Substitutions in a minibinder against Vibrio flavodoxin

The target is flavodoxin from Vibrio.

Target sequence: MSITSLPISDIKNQWLFQHVDVKFPTKESLVGKALYQARLSQAEYRNWSEHKANPVEIFAPDDVYLVDFHRLTVMFSLLQSSWWSDEKEKANVLEFFTQIILSDPCELYVGFIGGKPISAAIVTRSDDTLLVSDFACDHDLISQLNHSIETVRDSFIVDLIERKATTDSADISVYIELM

Starting binder sequence: SEEARIEREKDILESTAEMLYDKLAPHDGSMAEDFAERMRSIIENLEGQERLDRMEELILASIREYIRSANQ

The two are predicted to dock like this:
């Protein structure tokens, strides 16, 4: 069952927006925020247990990276900009995402295939709830795989959930954001 | 190990540079070639942490230039 409003998604969005809701934001970051919000308005949320996924083993254990320092935030931001085809939109969204300062409760992840960065997502934890959101990918590189974007997405999400399962996952509700 | 960390971060920065080049090239070929030449010089002439730092500096400066130029 799809959900259009979810408390943990509000936590992620507030965390993301606070990086540009500052005293002296760049104009470009505010335009990027508006572009992101327009795309976000189409988001749906689903409990992972109800999602009919058919993942495949694409990612080796060392192919999915937690972004734990600022130089990886640029790579994450470049992947996120892939959703916008217009050059000015890409640039403004890039400015928006590069304002991220790494902090709780959100973690950024990048997935690699064949040594190339191909996927990105945000993982948010709040109490007994986990959200995997903001999936992005290199569309050109994925077109060279024998798998759909949805299969790659679901495979990436499975890997991320498994990484978080070292905490008491039996009591954790997992949601995913779909666009 | 410190050597392994530096090599891994170099690989990540090289991948990031390739992604940025792919954004710059259709926007402004002269900007893209200048970035590539400067990046190649850093990779060939520096090593260790200093190389990582200069690669990152160039990437960030080039992103800023790209954003400004794309909004003109």
């Amino acid at each position: 069952m799809s959900i259009t409003s979810l408390p943990i998604s509000d936590i992620k969005n507030q965390w993301l927006f606070q990086h540009v809701d500052v005293k002296f934001p760049t104009k470009e970051s505010l335009v990027g925020k508006a572009l992101y919000q327009a795309r976000l308005s189409q988001a749906e949320y689903r409990n992972w247990s109800e999602h009919k996924a058919n993942p495949v083993e694409i990612f080796a254990p060392d192919d999915v990276y937690l972004v734990d320092f600022h130089r990886l935030t640029v790579m994450f931001s470049l992947l996120q900009s892939s959703w916008w085809s217009d050059e000015k939109e890409k640039a403004n969204v890039l400015e928006f995402f590069t304002q991220i300062i790494l902090s709780d409760p959100c973690e950024l992840y990048v997935g690699f295939i064949g040594g190339k960065p191909i996927s990105a997502a945000i993982v948010t934890r709040s109490d007994d709830t986990l959200l995997v959101s903001d999936f992005a990918c290199d569309h050109d590189l994925i077109s060279q795989l024998n798998h759909s974007i949805e299969t790659v997405r679901d495979s990436f999400i499975v890997d991320l959930i498994e990484r978080k399962a070292t905490t008491d996952s039996a009591d954790i509700s997992v949601y995913i954001e779909l666009m | 190990s410190e050597e392994a960390r530096i090599e891994r971060e170099k690989d990540i920065l090289e991948s990031t540079a390739e992604m940025l080049y792919d954004k710059l090239a259709p926007h402004d070929g002269s900007m893209a070639e200048d970035f590539a030449e400067r990046m190649r010089s850093i990779i060939e002439n520096l090593e260790g942490q200093e190389r990582l730092d200069r690669m990152e500096e160039l990437i960030l400066a080039s992103i800023r230039e790209y954003i400004r130029s794309a909004n003109q």

All structures here are modelled, and the effects on binding are predictions that no experiment has tested.

1. The first candidate changes the binder's S to E at position 15 and P to K at position 26, and is a better predicted binder than the start. On helix 1, serine rests against target P117. Glutamate keeps that contact, reaches target M75 and forms a salt bridge with target K116. The new lysine only grazes target D140, where proline had no steady partner, so the glutamate is the likelier contributor, though neither is tested alone. Both are carried forward.

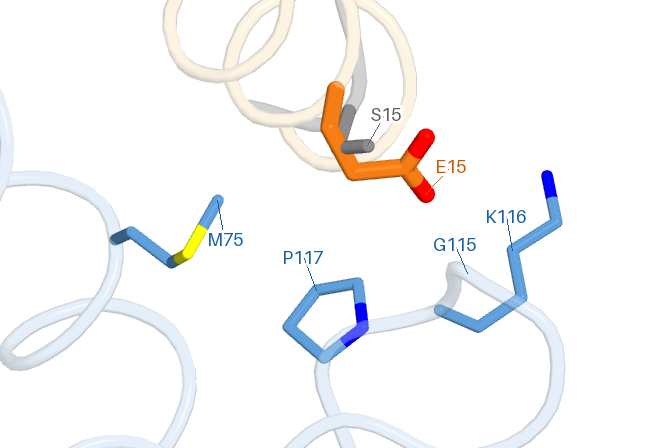
S to E at position 15, with the old side chain in gray, the new one in orange, and target M75, G115, K116 and P117 in blue. Each close-up shows one of several predicted models, with close polar atoms joined by dashes; the description keeps to bonds found in a majority of the models.

2. With E to R at position 15 and E to N at position 56, computed binding goes down. Arginine finds target F112 and the backbone of G115, but binder positions 15 and 18 both lose their salt bridges to target K116. On helix 3, asparagine gives up the bridge to target R71 and merely brushes target H70. Removing acids from beside these basic residues plausibly explains the decline, and neither substitution is kept.

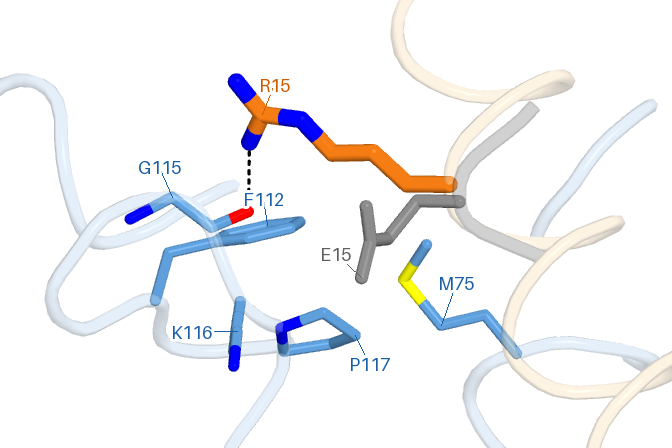
E to R at position 15, near target F112, G115, K116 and P117.

3. Changing N to R at binder position 71 makes the modelled interaction much weaker. Near the end of helix 3, asparagine lies against target K88 and hydrogen-bonds to target N92. Arginine leaves both for a salt bridge with target E28. The short amide apparently fits this site in a way that a new charge pair cannot replace, and it stays.

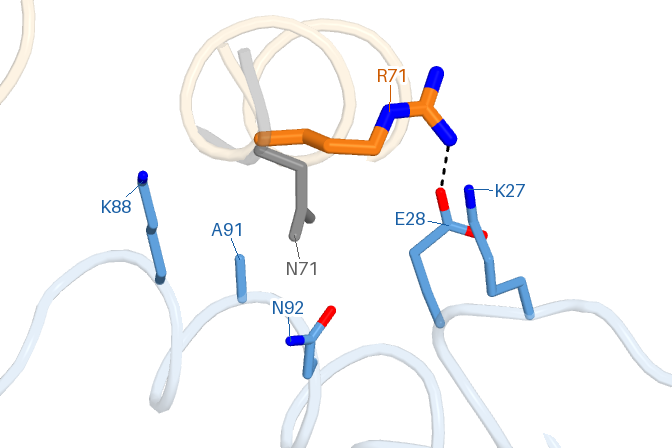
N to R at binder position 71, with target E28, K88, A91 and N92.

4. The substitution D to E at position 53 leaves computed binding about the same. Aspartate on helix 3 forms a salt bridge with target R71, whereas the longer glutamate makes only marginal contact. Other binder acids near that arginine, such as E56, may cushion the loss. Aspartate is retained.

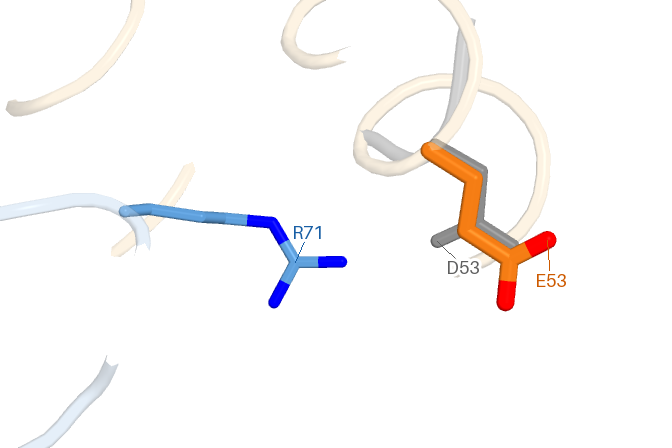
D to E at position 53, beside target R71.

5. A candidate with E to Q at position 9 and I to F at position 67 ranks far worse. Glutamine stays against target F69 but loses the salt bridge to target R71. On helix 3, phenylalanine keeps isoleucine's contacts with target E28 and A91, but not E95. Binder L13 and I63 also part from target R71 and L94, respectively. The lost charge, the bulky ring or both may unsettle the helices, and the pair is dropped.

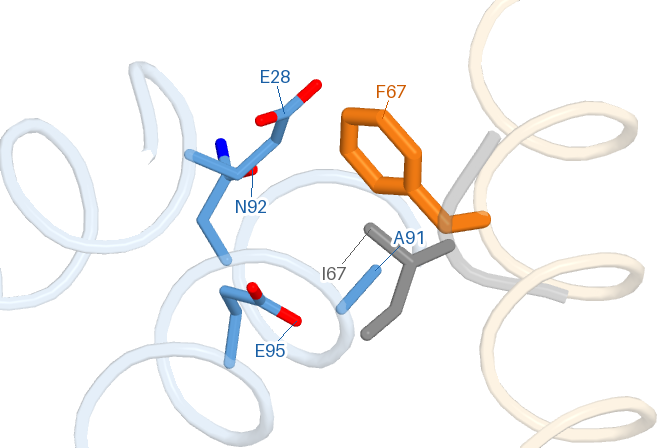
I to F at position 67, among target E28, A91, N92 and E95.

6. On its own, I to V at position 67 is expected to help. Valine touches target E28, A91 and E95 just as isoleucine does. Elsewhere, binder I59 gains contact with target V74, while binder I12 loses target F69. Trimming a methyl group may let helix 3 settle differently, although the local contacts do not explain the gain. This becomes the best design so far.

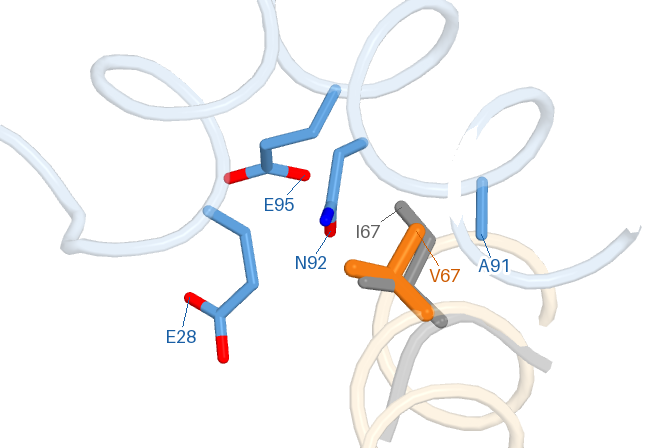
I to V at position 67, among target E28, A91, N92 and E95.

7. The next candidate combines E to A at position 15, E to N at position 18, Q to E at position 49 and A to R at position 70, and is a poorer predicted binder. The salt bridges to target K116 disappear, while new ones join binder E49 to target R71 and binder R70 to target E87. Binder H27 meanwhile loses its hydrogen bond to that same E87, perhaps displaced by the arginine. The new pairs seem not to repay the losses, and the set is discarded.

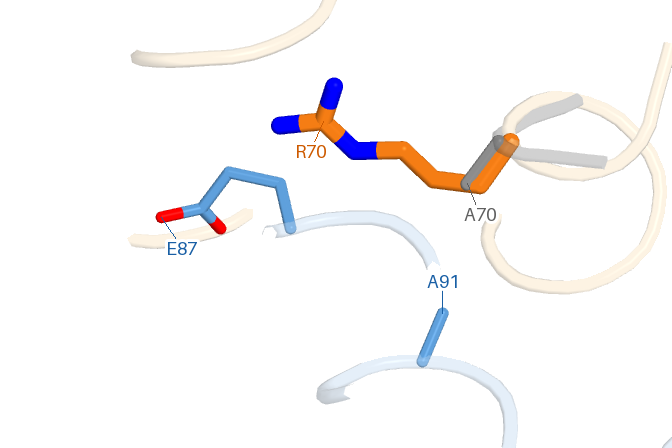
A to R at position 70, with target E87 and A91.

8. Together, E to D at position 15, L to I at position 20, K to R at position 23 and I to V at position 63 make little difference to the ranking. The shorter aspartate loses the bridge to target K116, and valine keeps target L94 but lets go of V74. Position 20 remains at the fringe of the interface. Arginine adds hydrogen bonds to target S81 and the backbone of L78, though like lysine it sits near the positive target K90. Gains and losses may cancel, and none of the changes is kept.

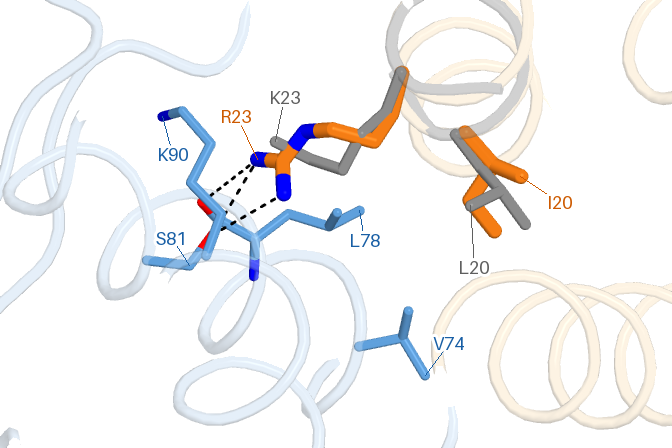
K to R at position 23 and L to I at position 20, with target V74, L78, S81 and K90.

9. When helix 1 takes R to W at position 8, T to S at position 16, L to I at position 20 and K to W at position 23, the modelled interaction gets weaker. Binder W8 trades a salt bridge with target D68 for contact with target L72, and binder I20 meets target L78. Binder W23 spreads over target L78, S81, K90 and L94. However, serine loses threonine's contact with target V74, and binder M19 leaves target M75 and P117. Bulk on either side may disturb the middle of the helix. The candidate is set aside.

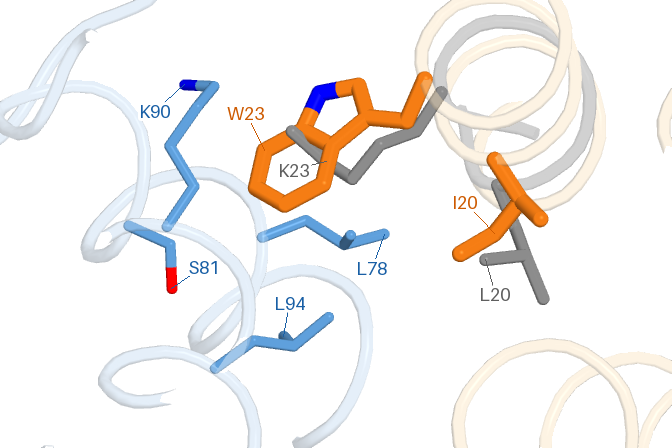
K to W at position 23 and L to I at position 20, with target L78, S81, K90 and L94.

10. Pairing Q to E at position 49 with D to N at position 53 leaves predicted binding essentially level. Position 49 goes from a faint contact with target R71 to a salt bridge, while position 53 goes from a salt bridge to a hydrogen bond. In effect the negative charge moves one turn along helix 3 and keeps its partner, which may explain the even result. The pair is not adopted.

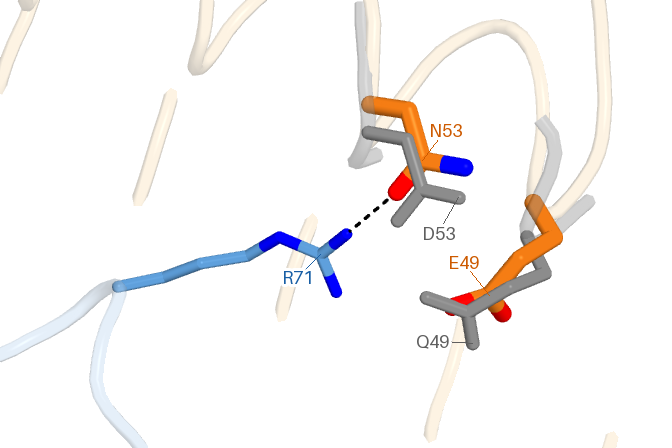
D to N at position 53 and Q to E at position 49, around target R71.

11. With R to F at position 8 alone, the candidate ranks about the same. Both side chains lie against target Y65, but the ring exchanges the salt bridge with target D68 for contact with target F69. Aromatic packing appears to be worth roughly as much as the charge pair here. The best design so far is unchanged.

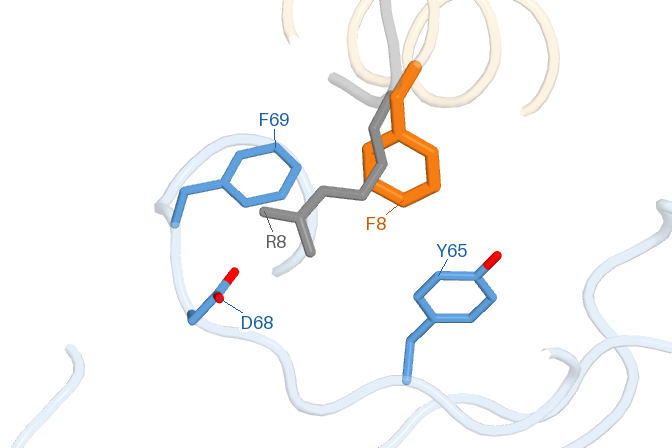
R to F at position 8, with target Y65, D68 and F69.

12. Taken singly, Q to E at position 49 has no clear effect on computed binding. Glutamate again bridges to target R71, this time with binder D53 still present. That arginine already has acidic partners, and the positive binder R5 now lies near it, either of which could limit the benefit. Glutamine remains.

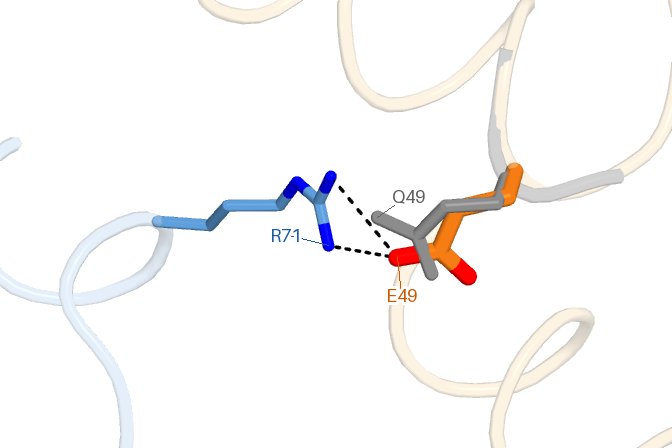
Q to E at position 49, beside target R71.

13. Substituting E to T at position 9 and Y to N at position 66 sends computed binding sharply down. Position 9 shifts from target F69 to L72. On helix 3, tyrosine covers target E87, A91 and L94, whereas asparagine scarcely reaches A91. Losing that broad ring is a plausible cause, but both candidates that replace binder E9 fare badly, so the glutamate may matter too. Neither change is kept.

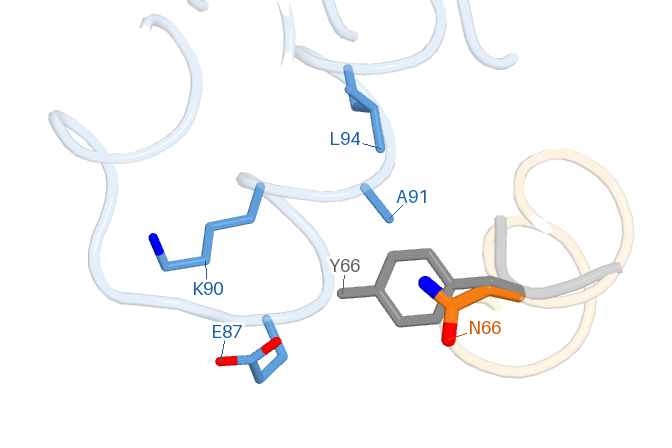
Y to N at position 66, with target E87, K90, A91 and L94.

14. A candidate carrying E to V at position 15, E to S at position 18, K to V at position 23 and V to L at position 67 is about as good a predicted binder as the best design so far. The bridges to target K116 vanish, but binder V15 nestles against target M75 and P117, and binder V23 removes a positive charge near target K90. Leucine keeps valine's contacts and adds target N92. The bridges thus seem dispensable when other changes compensate. The set is not carried forward.

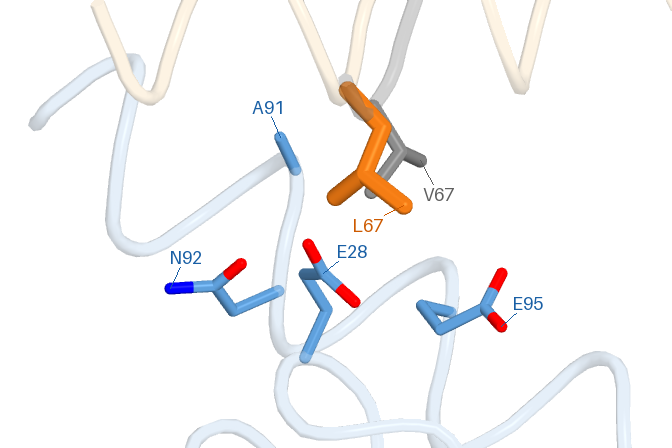
V to L at position 67, among target E28, A91, N92 and E95.

15. With R to F at position 8, K to I at position 23, S to Q at position 30 and L to A at position 58, the modelled interaction gets stronger. Phenylalanine again meets target Y65 and F69. Isoleucine rests against target K90, where lysine touched target L78 and brought like charges together. Binder positions 30 and 58, on helices 2 and 3, have no steady target contact before or after. Since the phenylalanine alone is neutral, relief of repulsion is a reasonable explanation, but indirect effects of the other substitutions cannot be excluded. All four are kept.

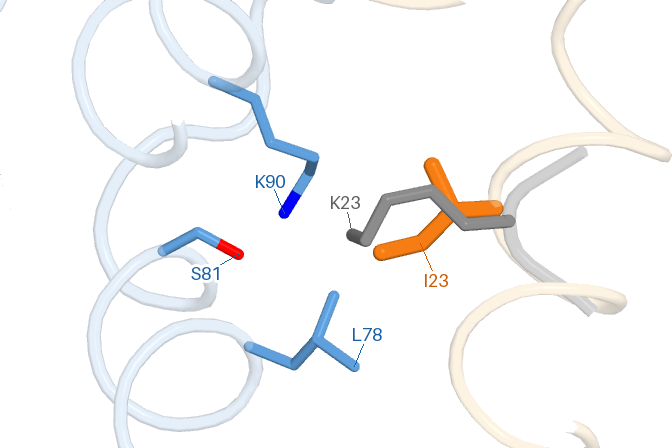
K to I at position 23, with target L78, S81 and K90.

Candidate 15 is the best design overall. It ranks far better than the start, and its interface is predicted with confidence.

Final binder sequence: SEEARIEFEKDILEETAEMLYDILAKHDGQMAEDFAERMRSIIENLEGQERLDRMEEAILASIREYVRSANQ

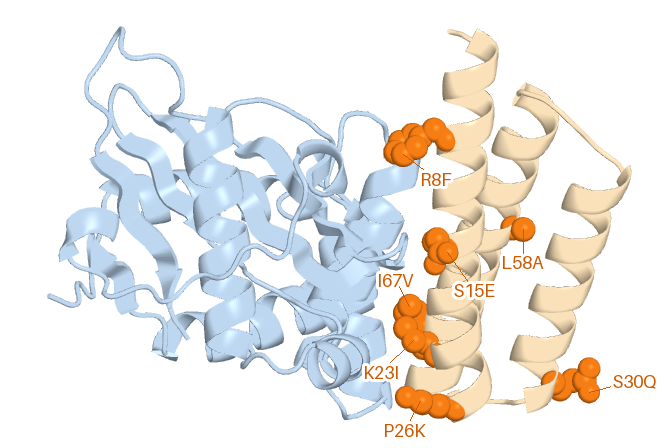
The final complex, with the target in pale blue, the binder in pale orange and the side chains that differ from the start as orange spheres.

The predictions favor a binder that presents a largely nonpolar face on helices 1 and 3, bordered by acids. On helix 1, binder I12 covers target L72, M75 and F112, binder T16 meets target V74, and binder M19 lies on target L78, L79 and P117. Position 8 accepts phenylalanine or arginine. Binder E9, D53 and E56 pair with target R71, and a further acid there adds no clear benefit. Binder E15 and E18 suit target K116, though other contacts appear able to replace them. Beside target K90, the best design has an uncharged isoleucine at position 23.

Toward the end of helix 3, the models favor tyrosine at position 66 over target A91 and L94, a compact aliphatic residue at position 67, and asparagine at position 71 to hydrogen-bond with target N92. Binder V67 and N71 have the firmest support, because single substitutions isolate them, and arginine at binder position 71 is the clearest thing to avoid. Combined substitutions argue less directly against removing binder E9 or Y66, placing arginine at position 15 or 70, or introducing tryptophan at positions 8 and 23 or phenylalanine at position 67.